User: The target is a phosphohydrolase from Clostridia, or possibly one domain of it: MANTRKNEISTINKIRFDPTNPCEDDIDIRDIAHALSMMTRANGHFTEFYSVARHSVNCALEATARGYSKRVALFCLLHDSAESYIGDMTRPLKMHFPLFSEYEKKLQKVIFSKYATLDIDDDEKEKVKSVDDSLLYHEFLCYHGDKLFDFTPEIHIDVKDNSKNISETEKEFLCMYEALKIK

The starting design is a 69-residue minibinder: SEKRKRLREIALEFLESIRKEYRLGDNWLIDMNAFIKVRKILREYDEEKEVREALKELRKEVKRLVEAQ

Predicted structure:
Amino acid sequence: MANTRKNEISTINKIRFDPTNPCEDDIDIRDIAHALSMMTRANGHFTEFYSVARHSVNCALEATARGYSKRVALFCLLHDSAESYIGDMTRPLKMHFPLFSEYEKKLQKVIFSKYATLDIDDDEKEKVKSVDDSLLYHEFLCYHGDKLFDFTPEIHIDVKDNSKNISETEKEFLCMYEALKIK
Amino acid sequence: SEKRKRLREIALEFLESIRKEYRLGDNWLIDMNAFIKVRKILREYDEEKEVREALKELRKEVKRLVEAQ
């Protein structure tokens, strides 16, 4: 909330947080899960509500189904977590605001530092990207109808038949974090 | 629907239950695969009895996997 302090917002758990100068002590997985469950994918242009939290959960499940490591599944669960604090900007617009991308990357690193690790290697990054791209394609096919790529990425989970219920998705995210946490 | 919501509640309670019962914090893969299997159960069945029966079988499978560790 730019509304109350110069650079601070107030989270659902009443933590004062500066998104331009993030600190691990102000990051809380419960704030992340809550905010992501309230945020819709595709800037609201899907035919029904599909949250960032559901996307995150599905990415972690897909990584697991592919036989990827616990670390990769955790990276998948948390890869959009910065959005819980700064929102999401459509890709065409974000390209014109490199400073936003810079802050987003900085915040994402703080979240990974607290809940995962910073030593992600290129192979792990490629796996996360592959999972994310697969979910993106199949989410659009399922909830919009567009085919985003010339090829159909493999997918091992079913994107459909996930709860539209916000609180159920929030609980699912937290439950999955508990399964995947490394401390 | 309220029916599907109830089935999802049962499934989440089940996942939480087996995590505690079998201390799946040490067995992340069993825990995550249980999520995947629960979603398949919810897709396959529309009735509470059927879901509970399938979850009962899944609980036996989880027990076997944990004991094989």

How does it sit on the target?

Advisor: The structures come from modelling, and every effect on binding is predicted from them, not measured. On binder helix 2, W28, M32 and F35 cover a largely nonpolar target patch that includes L61, M176 and L180, while R39 and R43 reach polar residues beside it. On binder helix 1, R8 and L12 meet target E168, and R19 meets target C175.

User: Binder K5 grazes target N165 and E168, R8 bonds with target S163 and E168, and M32 lies in the nonpolar patch. Determine whether predicted binding rises after K5->L, R8->A and M32->R.

Advisor: No, it falls sharply, and no reliable pose emerges. Putting a charge in the nonpolar patch is a plausible cause, but the three changes cannot be separated.

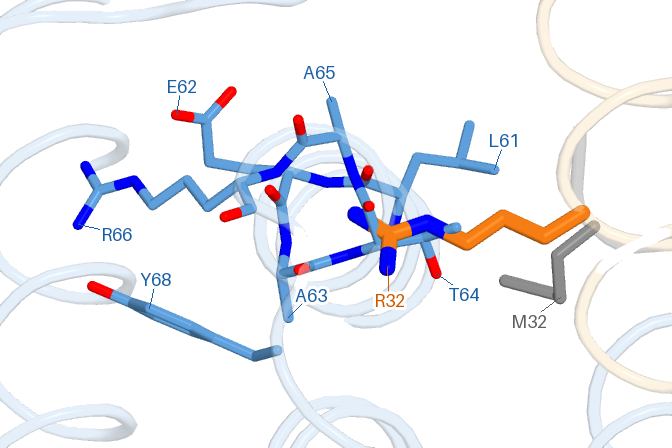
M32->R overlaid on the earlier pose near target L61, T64 and A65, with the old side chain gray, the new one orange and target residues blue. Only one of the repeated predictions is pictured each time, with dashes for its possible hydrogen bonds; some don't hold up in repeat predictions, and the text doesn't count them.

User: Binder R39 hydrogen-bonds to target N58 and N162 and rests on L61. Does R39->E compromise recognition?

Advisor: Yes, predicted recognition is badly compromised, leaving the binder's placement uncertain. Glutamate probably loses those bonds and is repelled by nearby target D161 and E172.

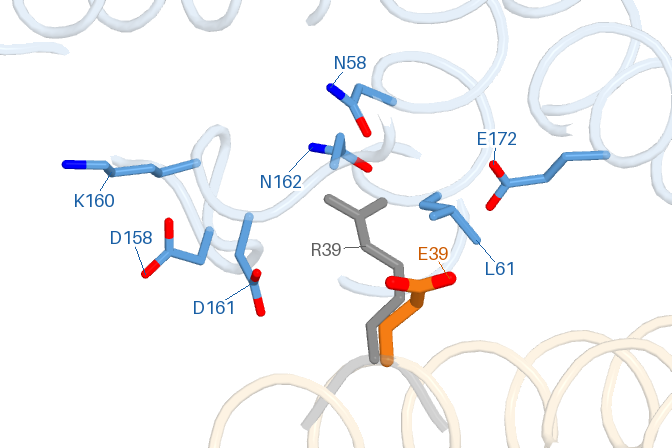
R39->E overlaid on the earlier pose, among target N58, D161, N162 and E172.

User: Binder E9 sits near like-charged target E168, R19 hydrogen-bonds to the backbone of target C175, and R43 forms a salt bridge with target D158. Describe how affinity responds to E9->D, R19->K and R43->Y.

Advisor: Predicted affinity falls. D9 remains near target E168, K19 only skims the surface, and Y43 lies against target D158, K160 and N162. Losing the arginines' polar bonds may contribute, though no change is isolated.

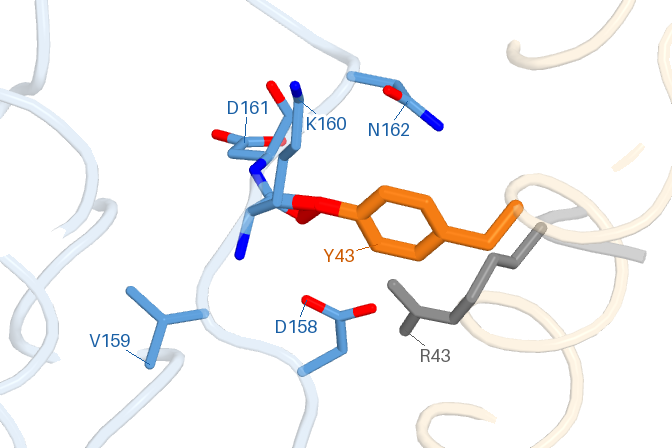
R43->Y beside target D158, K160 and N162.

User: Binder I36, on helix 2, lightly touches target L61, T64 and A65. Suppose I36->F were present. Would this be a poorer binder?

Advisor: Yes, a much poorer one is predicted, with no dependable pose. The phenyl ring may be too bulky here.

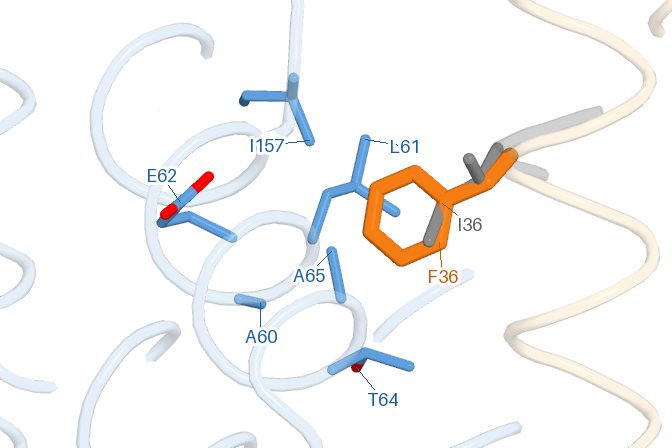
I36->F overlaid on the earlier pose, near target L61, T64 and A65.

User: At that same lightly touching position, does I36->T favour binding or disfavour it?

Advisor: It strongly disfavours predicted binding, and again no clear placement emerges. Threonine may offer too little nonpolar surface, so even a light contact can matter.

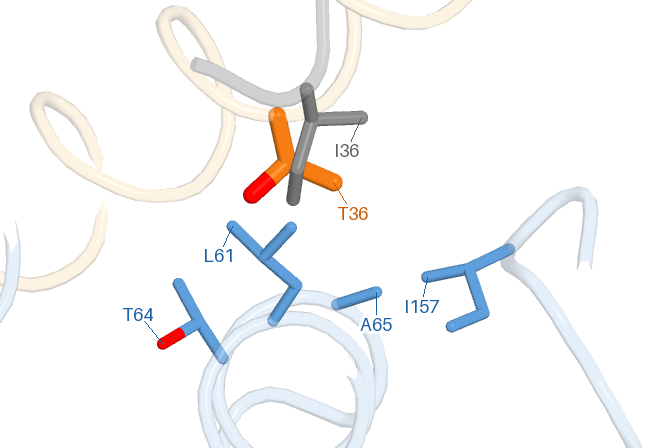
I36->T near target L61, T64, A65 and I157.

User: Binder M32 nestles among target A60, L61, T64, M176, A179 and L180. Following M32->L, how does the variant compare with the best design so far?

Advisor: It is predicted to bind far worse, without a trustworthy pose. Leucine is also nonpolar, so the site probably needs methionine's flexible, unbranched shape.

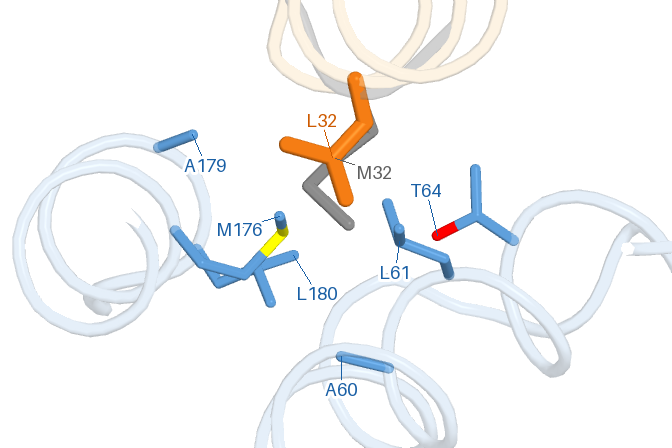
M32->L among target A60, L61, T64, M176 and L180.

User: Binder R23, in a loop, makes no lasting target contact. Determine whether binding rises after R23->S.

Advisor: Yes, predicted binding rises greatly, and this becomes the best design so far. S23 makes no lasting contact either. Binder L12 gains target K171 and C175, while M32 loses target L61. The effect may be indirect, through the loop's shape, but the contacts do not settle it.

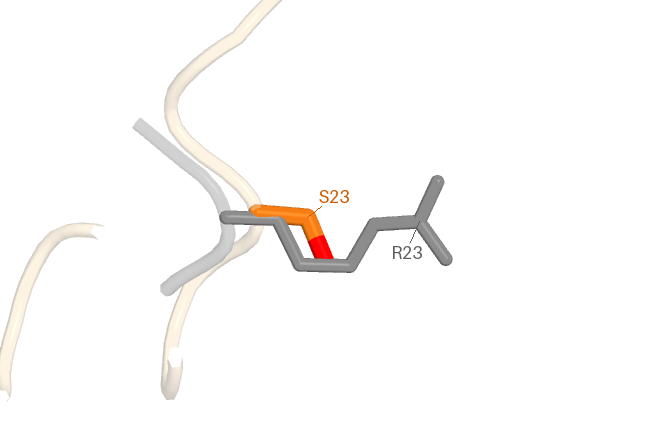
R23->S, with no target residue close enough to draw.

User: With S23 carried forward, binder M32 touches target A60, T64, M176, A179 and L180. Does M32->W compromise recognition?

Advisor: Yes, severely in the prediction, which finds no convincing pose. Tryptophan's rigid rings probably overfill the space that methionine threads into.

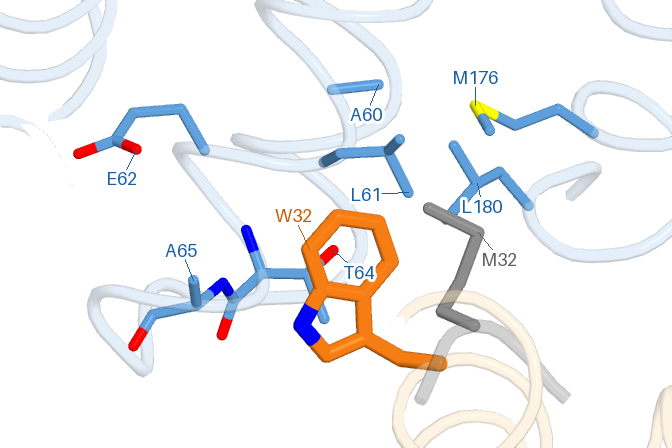
M32->W overlaid on the earlier pose, among target A60, T64, M176 and L180.

User: Binder F35 covers target L61, C175 and M176. Describe the effect of F35->I on affinity.

Advisor: Predicted affinity falls steeply. Of those contacts, I35 keeps only target M176. A shorter, branched side chain apparently cannot span the surface the ring covers.

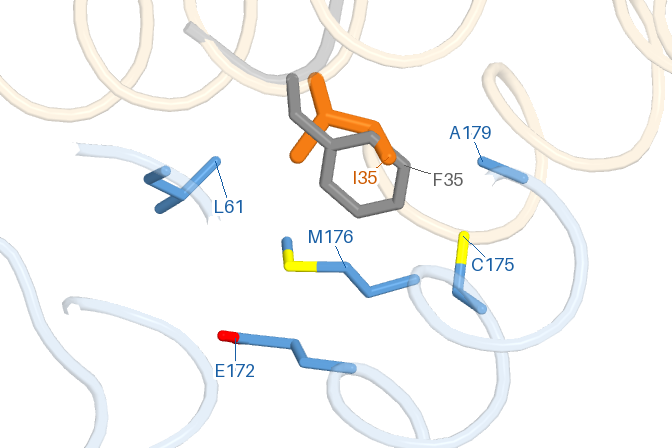
F35->I near target L61, C175 and M176.

User: Binder R8 hydrogen-bonds to target S163 and forms a salt bridge with E168. With R8->Y, would this be a poorer binder?

Advisor: No, it is predicted to be about as good, and R8 stays. Y8 lies against target S163 and E168, and binder L12 gains target E168 and E172 while losing C175. Added packing may offset the lost polar bonds.

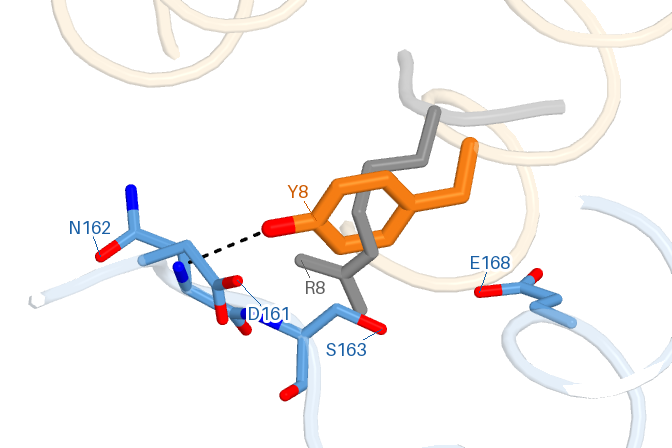
R8->Y beside target S163 and E168.

User: Binder R19 bonds to the backbone of target C175 and lies along C175, E178 and A179. Does R19->L favour binding or disfavour it?

Advisor: It favours predicted binding, so L19 is carried forward. Leucine gives up the hydrogen bond but still touches target C175 and A179, and binder E16 gains target C175. A compact nonpolar side chain seems to suit these small, nonpolar neighbours.

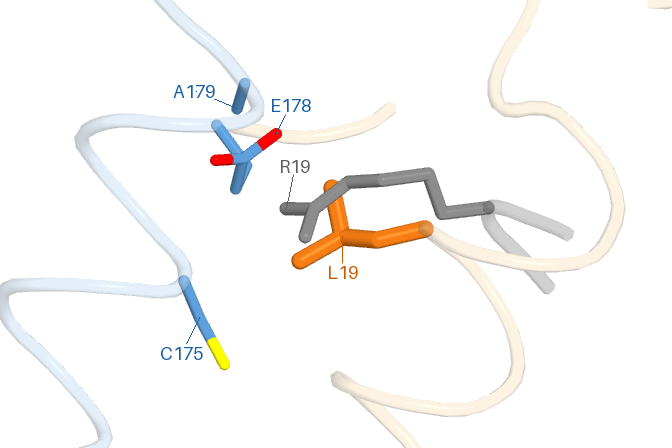
R19->L beside target C175, E178 and A179.

User: On helix 2, binder N33 grazes target T64, F35 covers target E172, C175 and M176, and R39 bonds with target N58 and E172. Following N33->L, F35->N and R39->N, how does the variant compare with the best design so far?

Advisor: Its computed binding is far worse, and its pose is unresolved. Losing both the ring and the arginine fits the earlier single changes, while the effect of L33 remains unknown.

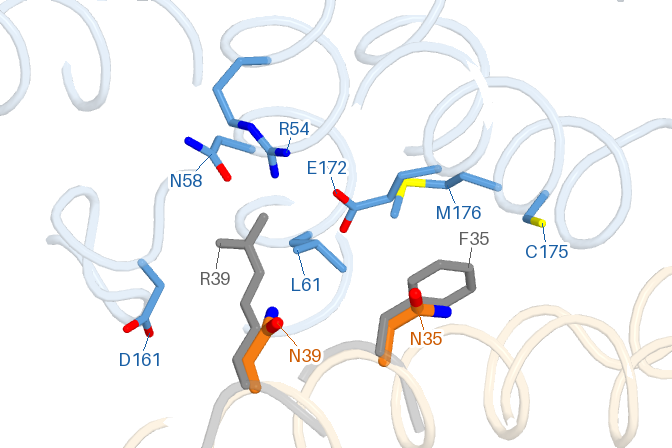
R39->N and F35->N overlaid on the earlier pose, near target N58, L61, E172 and M176.

User: Binder L24, in the loop, has no stable target contact. On helix 2, D31 brushes target A179, and I36 brushes target L61 and A65. Determine whether binding rises after L24->E, D31->L and I36->L.

Advisor: Yes, predicted binding rises, and all three are kept. L31 settles against target A179 and L36 against target L61 and A65, while E24 has no stable contact. Fuller nonpolar packing is a likely reason, though no single change can take the credit.

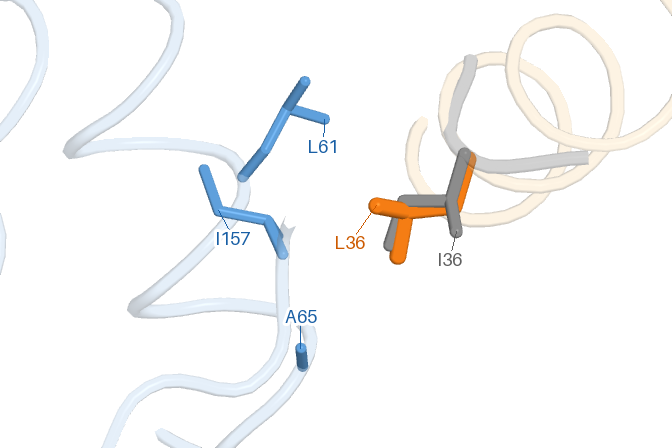
I36->L near target L61, A65 and I157.

User: Binder R8 bonds with target S163 and E168, L36 rests on target L61 and A65, and R39 bonds with target N58, N162 and E172. Do R8->K, L36->K and R39->M compromise recognition?

Advisor: Yes, modelled recognition suffers greatly. K8 touches target E168 without the polar bonds, K36 only skims target A65 and H156, and M39 hardly reaches target E172. Lost bonds and lost packing probably add up.

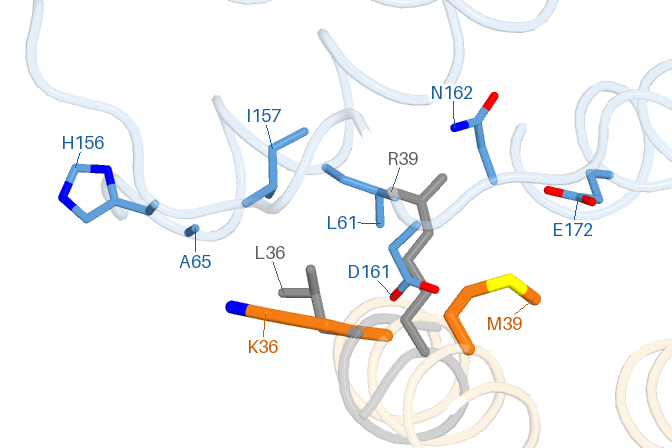
R39->M and L36->K near target L61, A65, H156 and E172.

User: Binder E9 is still near target E168, L31 touches target A179, and R43 now pairs with target D161. Describe what E9->T, L31->F and R43->K do to affinity.

Advisor: Predicted affinity holds steady, so none is kept. T9 grazes target E168, F31 retains target A179, and K43 forms a salt bridge with target D158. The replacements may do similar jobs, or their effects may cancel.

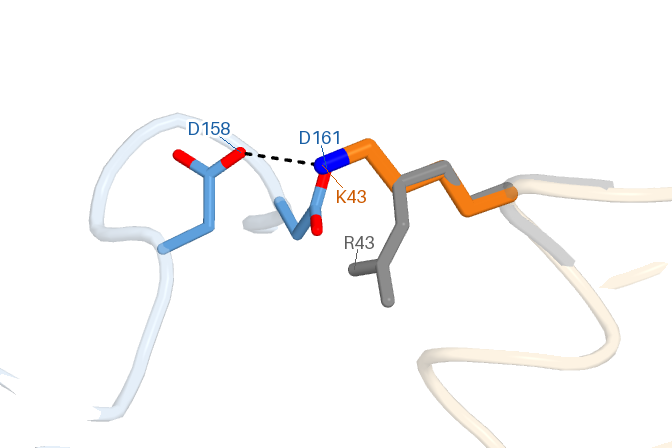
R43->K beside target D158 and D161.

User: Binder E16, on helix 1, touches target C175, while M32 and F35 fill the patch around target M176. Suppose E16->M, M32->E and F35->Y were present. Would this be a poorer binder?

Advisor: Yes, it is expected to be far poorer. M16 only grazes target C175. E32 hydrogen-bonds to target T64 but loses A60 and A179, and Y35 hydrogen-bonds to target E172 but loses C175. The new bonds may not repay burying a charge, though the changes are not isolated.

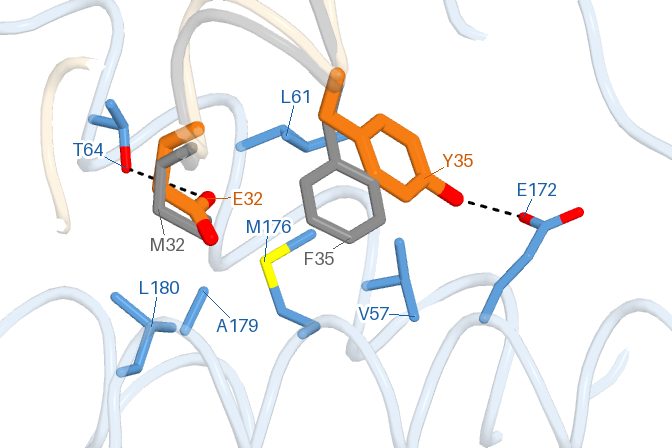
M32->E and F35->Y among target L61, T64, E172 and M176.

User: Binder L36 lies against target L61 and A65. Does L36->H favour binding or disfavour it?

Advisor: Neither, the prediction suggests, so L36 stays. H36 touches target L61 and hydrogen-bonds to its backbone. That bond and a smaller ring may explain why histidine is tolerated where phenylalanine is not, although the surrounding designs differ.

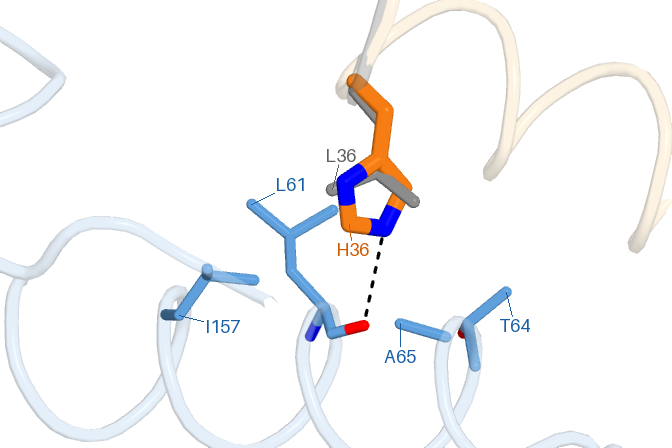
L36->H near target L61, T64 and A65.

User: Which design is best overall?

Advisor: The one carrying R19->L, R23->S, L24->E, D31->L and I36->L is predicted to bind far better than the start, with a confidently modelled interface.

Its sequence is: SEKRKRLREIALEFLESILKEYSEGDNWLILMNAFLKVRKILREYDEEKEVREALKELRKEVKRLVEAQ

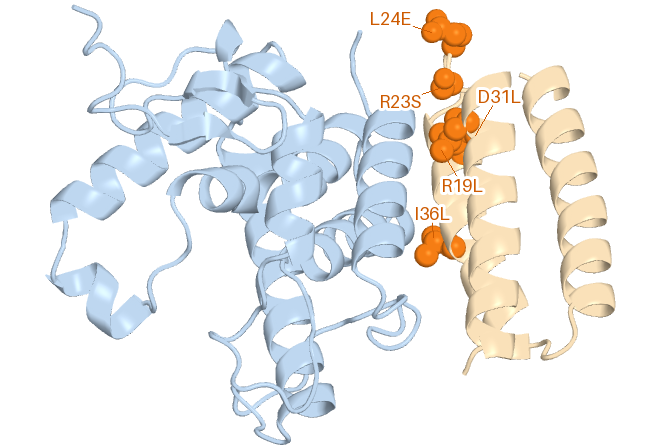
The final complex, with the target pale blue, the binder pale orange and side chains that differ from the start as orange spheres.

User: What does this target want from a binder?

Advisor: The predictions favour a closely fitted nonpolar centre on binder helix 2, with positive charge beside it. They call for flexible methionine at 32 among target A60, T64, M176 and L180, phenylalanine at 35 across target L61, C175 and M176, and arginine at 39 reaching target N58, N162 and E172.

Around that centre, they favour leucine at binder position 19 and serine at 23, although the loop's role is unexplained. Leucines at 31 and 36 are favoured as a group with E24, and histidine does about as well at 36. Binder position 8 accepts arginine or tyrosine, and a positive side chain at 43 seems to suit target D158 and D161. Binder L12 and W28 also make contacts, but no variant tests them.

The predictions argue against leucine, tryptophan and probably any charge at binder position 32, smaller side chains at 35, phenylalanine or threonine at 36, and negative charge at 39.